# Fitting a minibinder to a charged face of HPA2

How can a small helical protein grip a surface where positive and negative charges sit side by side? On this face of the bacterial histone acetyltransferase HPA2, arginines and acidic residues mingle with aromatic and aliphatic side chains across helices, strands and loops. A binder residue that attracts one neighbor may repel the next, and burying a polar group costs it its water.

The target sequence is: MSTTTELRVTTWSLEMRSAPRTPPRIAPEGLELRTIARPPLHFYRYLYETVGAPWLWVDRRRMDDAALATIVHDARVEIAVAYERGVPAGYYELDRRVPREVELAYFGLVPEAIGRGIGPWLLDAAIRRAWDAPEVERVWVHTCSLDHPSARATYERAGFTVYDVKETLQADPRPLPITPR

The 68-residue starting minibinder is: MKLSPEARKDFEEFLRKTQEKYGRGVREDPEKFEKFVKDLEKFREEFEKKHGKKQREELYRLTSYFIR

Predicted starting complex, target first:
């Protein structure tokens, strides 16, 4: 059977076992970063969908509000938004629910912010924030072939090392109506 | 990295039992996730006592089996 409704996805898993020793990156002009406690769910969904739609992020979209709130309102899940002159430019989500580990669960920019040096700064800020607790022994992330083509290299340049690579077949999340828009 | 034969046996047994108990996608179910974290921490503690810290450090990869 053809897999025309399925995508072959390569997933790289990456990790970092010690904090960066380099100086922090300086925020680009006009950029500021703000942590959000207990975001309104519609604001979280705006961030997730705006950042993730080009890369077909679907896991959080598939959650109902109750399940989503249980995660993104958990104090161990930290969400930070980068603002460019008051407008959201990107965000990251750090998940500390597994002791001694931090997952960079989501990280990305709105499309208009890509390619302007914002990503490396935001990633650096996320990494340093993740290590800002003495018990942390590992920070990890995964990325896949559906993500921005530079994502893996961006993580590797920031100090992550690939430790696992897997291929899977995943349902194409892009069912489209027949009528064009 | 390499687990000793005994450590690999314990790791594979935990992986099999946990896959049967939770399946994939535990991240999308907060109740299962909390139970998974409790199981993982208990296993890590017992595993480190039996096999040492270096072997236990290989267990961080279990997180990716079940969260991603």
């Amino acid at each position: 059977m053809s897999t025309t409704t399925e995508l072959r996805v390569t997933t790289w898993s990456l990790e970092m076992r010690s904090a960066p020793r380099t100086p922090p990156r300086i925020a680009p002009e006009g950029l500021e970063l703000r942590t959000i406690a207990r975001p309104p769910l519609h604001f979280y969904r705006y961030l997730y969908e705006t950042v993730g739609a080009p890369w077909l992020w679907v896991d959080r979209r598939r959650m109902d509000d109750a399940a989503l709130a249980t995660i993104v309102h958990d104090a161990r899940v930290e969400i930070a938004v980068a603002y460019e002159r008051g407008v959201p430019a990107g965000y990251y989500e750090l998940d500390r629910r597994v002791p001694r580990e931090v997952e960079l669960a989501y990280f990305g920019l709105v499309p208009e912010a890509i390619g302007r040096g914002i990503g490396p700064w935001l990633l650096d800020a996320a990494i340093r924030r993740a290590w800002d607790a003495p018990e942390v022994e590992r920070v990890w992330v995964h990325t896949c072939s559906l993500d921005h083509p530079s994502a893996r290299a961006t993580y590797e340049r920031a100090g992550f090392t690939v430790y696992d690579v897997k291929e899977t077949l995943q349902a194409d999340p892009r069912p489209l109506p027949i009528t064009p828009r | 990295m390499k687990l000793s034969p005994e450590a690999r046996k314990d790791f594979e047994e935990f992986l099999r039992k946990t896959q049967e108990k939770y399946g994939r996608g535990v991240r999308e179910d907060p109740e299962k996730f909390e139970k998974f974290v409790k199981d993982l921490e208990k296993f890590r503690e017992e595993f480190e006592k039996k096999h040492g810290k270096k072997q236990r450090e290989e267990l961080y990869r279990l997180t990716s089996y079940f969260i991603r």

All structures and outcomes here are model predictions, and none comes from an experiment. Each trial makes one or more swaps in the parent sequence, meaning the best design so far, and is compared with it.

## Trial 1: R44L

Binder Arg44, in helix 2, forms a salt bridge with target Glu101 while lying near the like-charged Arg100. Leucine here is expected to reduce affinity greatly, and the swap is dropped. No reliable pose emerges for the variant. Losing the bridge to Glu101 probably costs more than is gained by escaping Arg100.

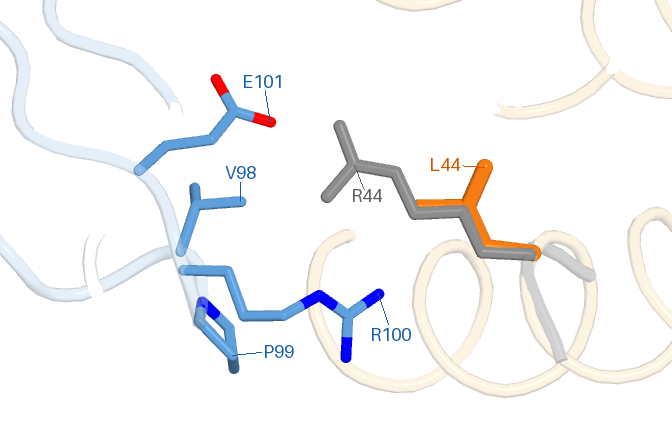
R44L is laid onto the parent's pose near target Arg100 and Glu101, with the old side chain gray, the new one orange and target residues blue. Each close-up shows one of several predicted models, with close polar atoms joined by dashes; the text follows the consensus of the predictions, so the two can differ.

## Trial 2: E41L+L59G

Binder Glu41, in helix 2, rests against target Pro99 and pairs with Arg100. Binder Leu59, in helix 3, makes no lasting contact with the target. Together, the swaps are expected to enhance affinity, and both enter the parent sequence.

Leu41 gives up the salt bridge but stays on Pro99, while Gly59 remains out of contact. Elsewhere, binder Glu57 gains a salt bridge with target Arg17. Leucine may suit the nonpolar proline ring, but neither swap can be credited alone.

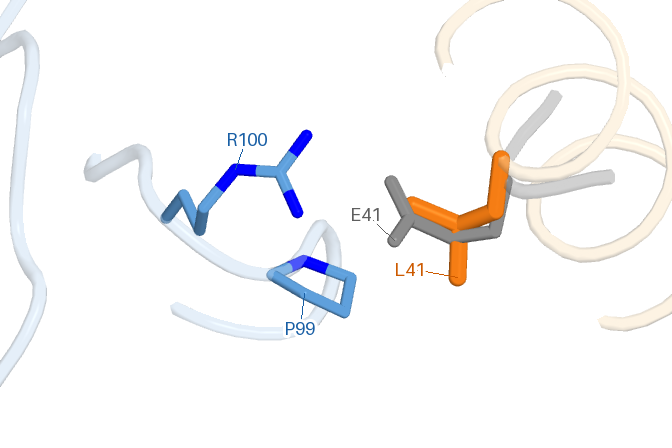
E41L is shown beside target Pro99 and Arg100.

## Trial 3: E28N

Binder Glu28 lies in a loop, close to the like charge of target Asp59. Exchanging it for neutral asparagine is expected to reduce affinity, so glutamate stays.

Asn28 leans on target Met63. However, binder Arg27 now approaches the target's positive Arg60, and binder Glu57 loses its bridge to Arg17. These shifts may outweigh any relief near Asp59.

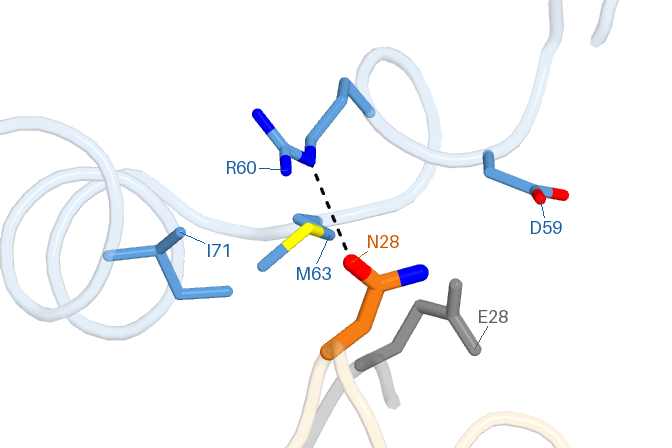
E28N is shown with target Asp59, Arg60, Met63 and Ile71.

## Trial 4: E28L+I67E

Binder Glu28 again starts near target Asp59, while binder Ile67, in helix 3, lies against Trp140 and His142. The pair is expected to reduce affinity sharply and is discarded.

The complex cannot be modelled with confidence. Placing a carboxylate against a largely nonpolar tryptophan could be costly, but either swap might be responsible.

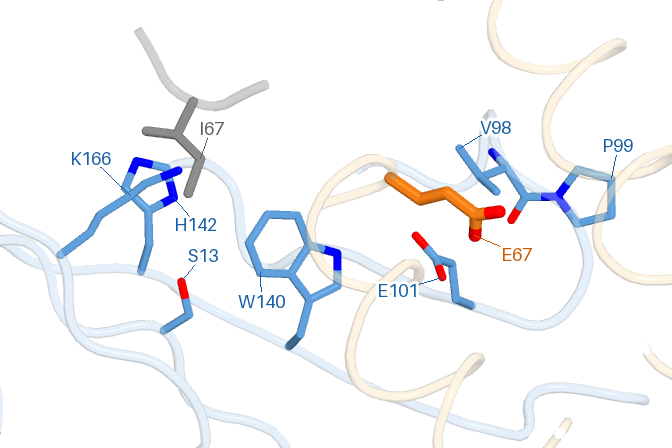
I67E is laid onto the parent's pose near target Trp140 and His142.

## Trial 5: I67L

Binder Ile67, touching target Trp140 and His142, becomes its isomer leucine. This swap is expected to enhance affinity and is carried forward.

Leu67 keeps only the Trp140 contact, but binder Tyr60 and Thr63 settle against target Glu101, and Thr63 also reaches Val98. Leucine branches farther from the backbone and favors helices more than isoleucine does, so it may help this stretch of helix 3 seat itself.

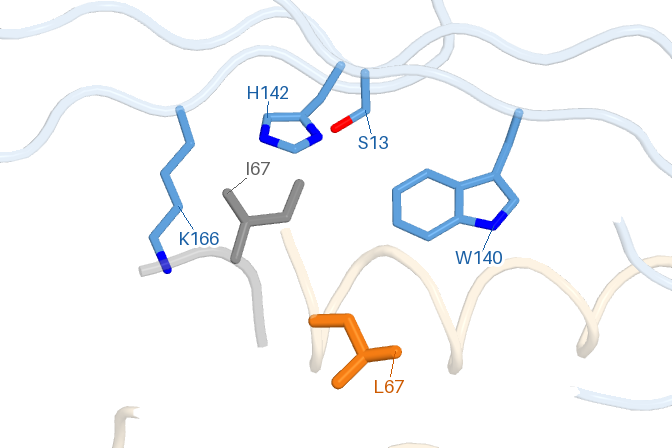
I67L is shown with target Ser13, Trp140, His142 and Lys166.

## Trial 6: R61E

Binder Arg61, in helix 3, touches target Tyr163 and Glu15, forming a salt bridge with the latter, though the positive Arg17 is nearby. Reversing its charge is expected to reduce affinity, and the parent sequence stands.

Glu61 still touches Tyr163 but now faces a like charge in Glu15. Of the two charged neighbors, Glu15 appears to matter more.

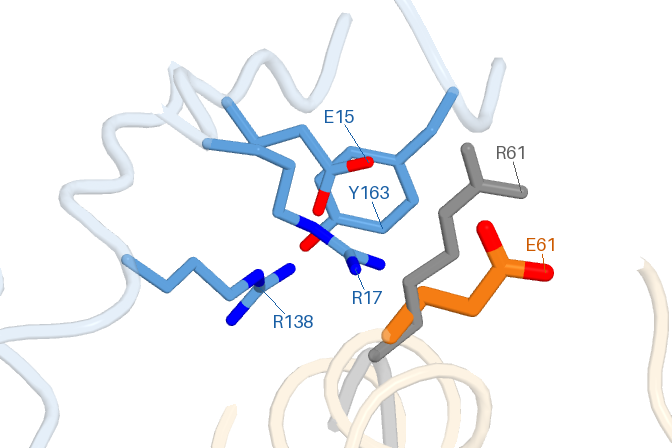
R61E is shown among target Glu15, Arg17, Arg138 and Tyr163.

## Trial 7: E28N

In the parent sequence, which now carries Leu67, binder Glu28 touches target Met63 and the like-charged Asp59. This time asparagine is expected to leave affinity about the same, and it is not adopted.

Asn28 retains Met63. Binder Arg44 loses a hydrogen bond to the backbone of target Pro99, and binder Thr63 leaves Val98 and Glu101. These losses may cancel any benefit from removing the charge.

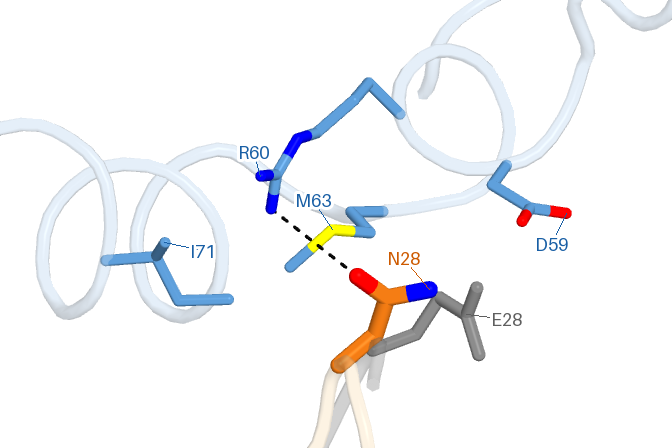
E28N is shown near target Asp59, Arg60 and Met63.

## Trial 8: E28S

Binder Glu28, against target Asp59 and Met63, is shortened to serine. Affinity is expected to fall, so the swap is set aside. Ser28 still touches Met63 and no longer presses on Asp59, while the rest of the interface holds. The contacts offer no clear explanation.

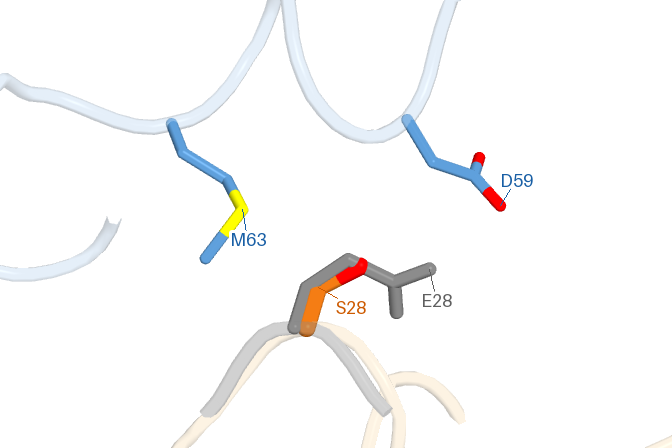
E28S is shown beside target Asp59 and Met63.

## Trial 9: E57T

Binder Glu57, in helix 3, makes a backbone hydrogen bond to target Arg17. Threonine is expected to reduce affinity substantially and is not kept.

Thr57 touches Arg17 without that bond. One turn along the helix, binder Tyr60 loses its hydrogen bonds to target Glu137 and Arg138. Short, beta-branched threonine may disturb the helix, and it cannot offer Arg17 a complementary charge.

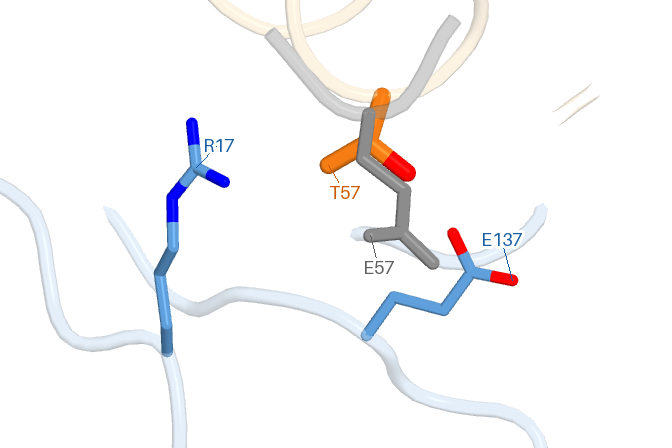
E57T is shown with target Arg17 and Glu137.

## Trial 10: E28R

Binder Glu28, beside target Asp59 and Met63, now takes the opposite charge. A large reduction in affinity is expected, and the parent sequence is retained.

The variant has no dependable pose. Arginine could in principle pair with Asp59, but binder Arg27 and target Arg60 are also in this region and might repel it. Without a pose, that remains a guess.

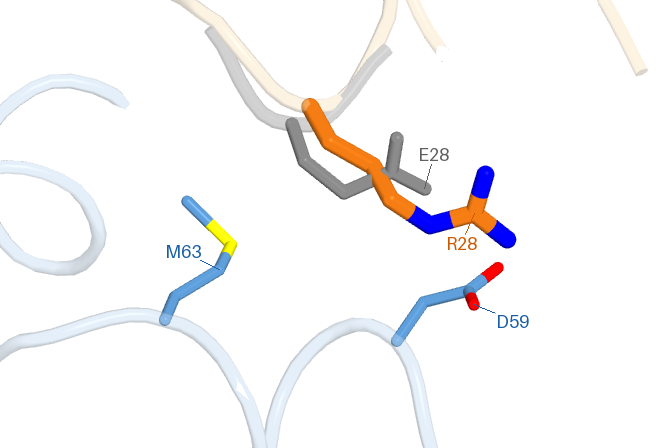
E28R is laid onto the parent's pose near target Asp59 and Met63.

## Trial 11: P30K

Binder Pro30, early in helix 2, nestles against Thr70 and Ile71 on a target helix. Lysine is expected to reduce affinity, so proline remains.

Lys30 only grazes Thr70 and misses Ile71. The compact, rigid proline ring probably fits this patch better than a flexible, charged chain.

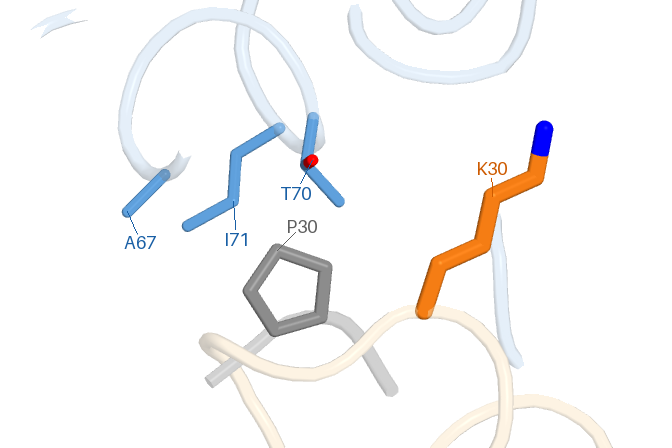
P30K is shown against target Ala67, Thr70 and Ile71.

## Trial 12: Y65E

Binder Tyr65, in helix 3, lies on Tyr163 and Asp164 of a target strand. Glutamate is expected to enhance affinity and joins the parent sequence.

Glu65 still touches Tyr163, accepts hydrogen bonds from Ser13 and Tyr163, and forms a salt bridge with Lys166. The hydroxyls and amine make natural partners for a carboxylate. They seem to outweigh both the nearby negative Asp164 and binder Tyr60's lost backbone bond to target Arg138.

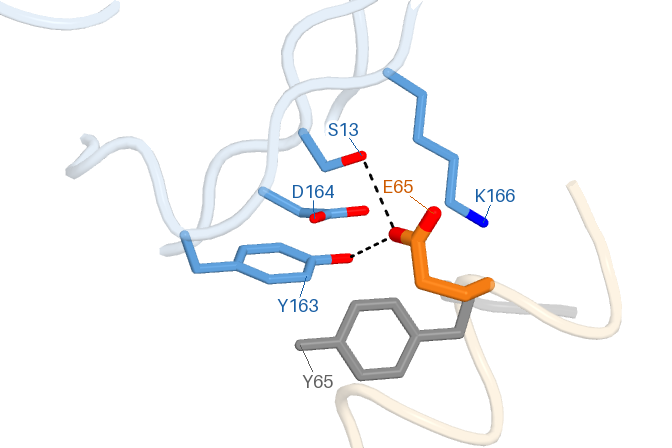
Y65E is shown among target Ser13, Tyr163, Asp164 and Lys166.

## Trial 13: E65M

Binder Glu65, linked to target Ser13, Tyr163 and Lys166, becomes methionine, which is similarly long but uncharged. The swap is expected to reduce affinity greatly and goes no further.

Met65 touches only Asp164. Binder Ser64 picks up a hydrogen bond to target Tyr163, apparently too little to compensate. Position 65 seems to need polar bonding more than bulk.

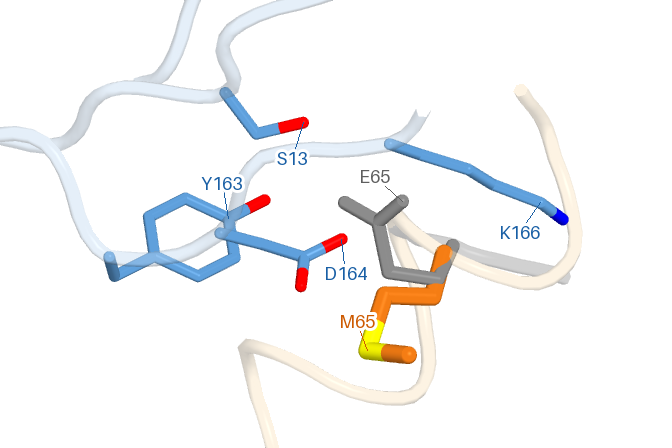
E65M is shown with target Ser13, Tyr163, Asp164 and Lys166.

## Trial 14: L67V

In the current parent sequence, binder Leu67 only brushes target Val98. Valine in its place is expected to reduce affinity steeply, and leucine is kept.

Val67 contacts Trp140, but binder Glu65 loses its hydrogen bonds to target Ser13 and Tyr163, and binder Arg44 loses its bond to the Pro99 backbone. Valine is beta-branched like isoleucine, which supports the inference that position 67 acts through the shape and seating of the helix.

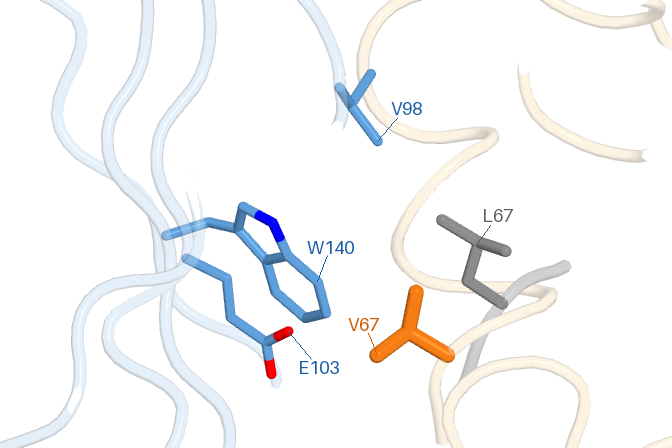
L67V is shown near target Val98, Glu103 and Trp140.

## Trial 15: E28N

Binder Glu28 touches target Met63 and remains near Asp59, now in a parent sequence carrying Glu65. Asparagine is expected to make little difference to affinity and is not carried forward.

Asn28 keeps Met63, while binder Arg44 again loses its bond to the backbone of target Pro99. Removing the like charge brings no apparent net gain.

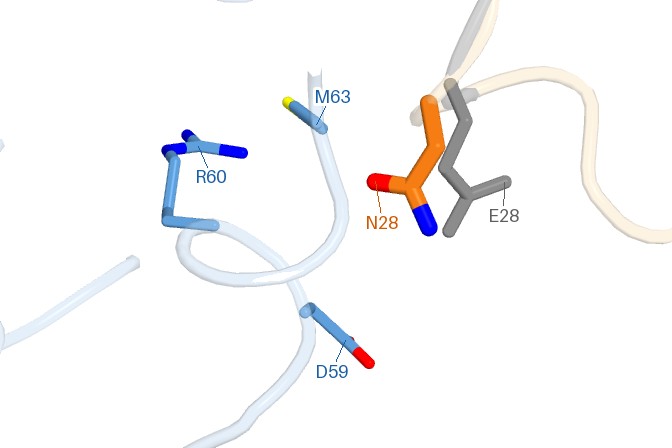
E28N is shown beside target Asp59, Arg60 and Met63.

## The resulting design

The best design overall comes from trial 12 and carries E41L+L59G+Y65E+I67L. It is expected to bind far more strongly than the starting minibinder, and its interface is modelled with confidence.

Its sequence is: MKLSPEARKDFEEFLRKTQEKYGRGVREDPEKFEKFVKDLLKFREEFEKKHGKKQREEGYRLTSEFLR

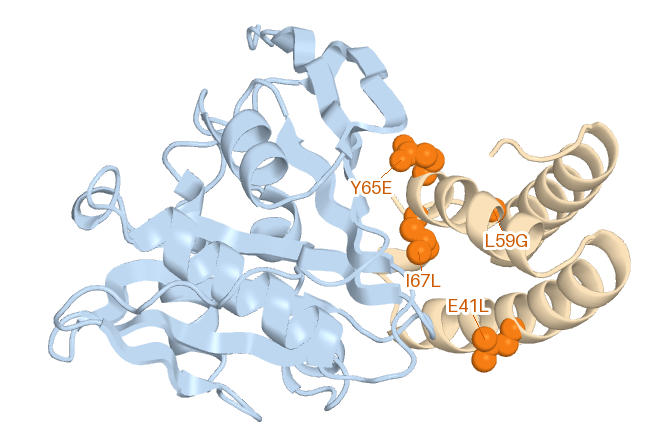
The final complex is shown with the target pale blue, the binder pale orange and side chains that differ from the start as orange spheres.

## What this target wants from a binder

The predictions favor well-placed charges, especially along helix 3. Binder Glu65 meets target Ser13, Tyr163 and Lys166, binder Arg61 pairs with Glu15, and binder Glu57 lies by Arg17. From helix 2, binder Arg44 bridges to target Glu101. Binder Arg27, Glu34, Arg56 and Tyr60 also make polar contacts, with target Glu103, Arg76 and Glu137, but their importance is untested.

Among nonpolar side chains, the predictions favor compact binder Pro30 against target Thr70 and Ile71, and leucine over beta-branched residues at binder position 67. Binder Leu41 on target Pro99 is supported only in combination with Gly59.

The models argue against leucine at binder position 44, threonine at 57, a negative charge at 61 and methionine at 65. They also caution against treating every nearby like charge as a flaw. Binder Glu28 sits beside target Asp59, yet asparagine is at best its equal, serine fares worse and arginine far worse.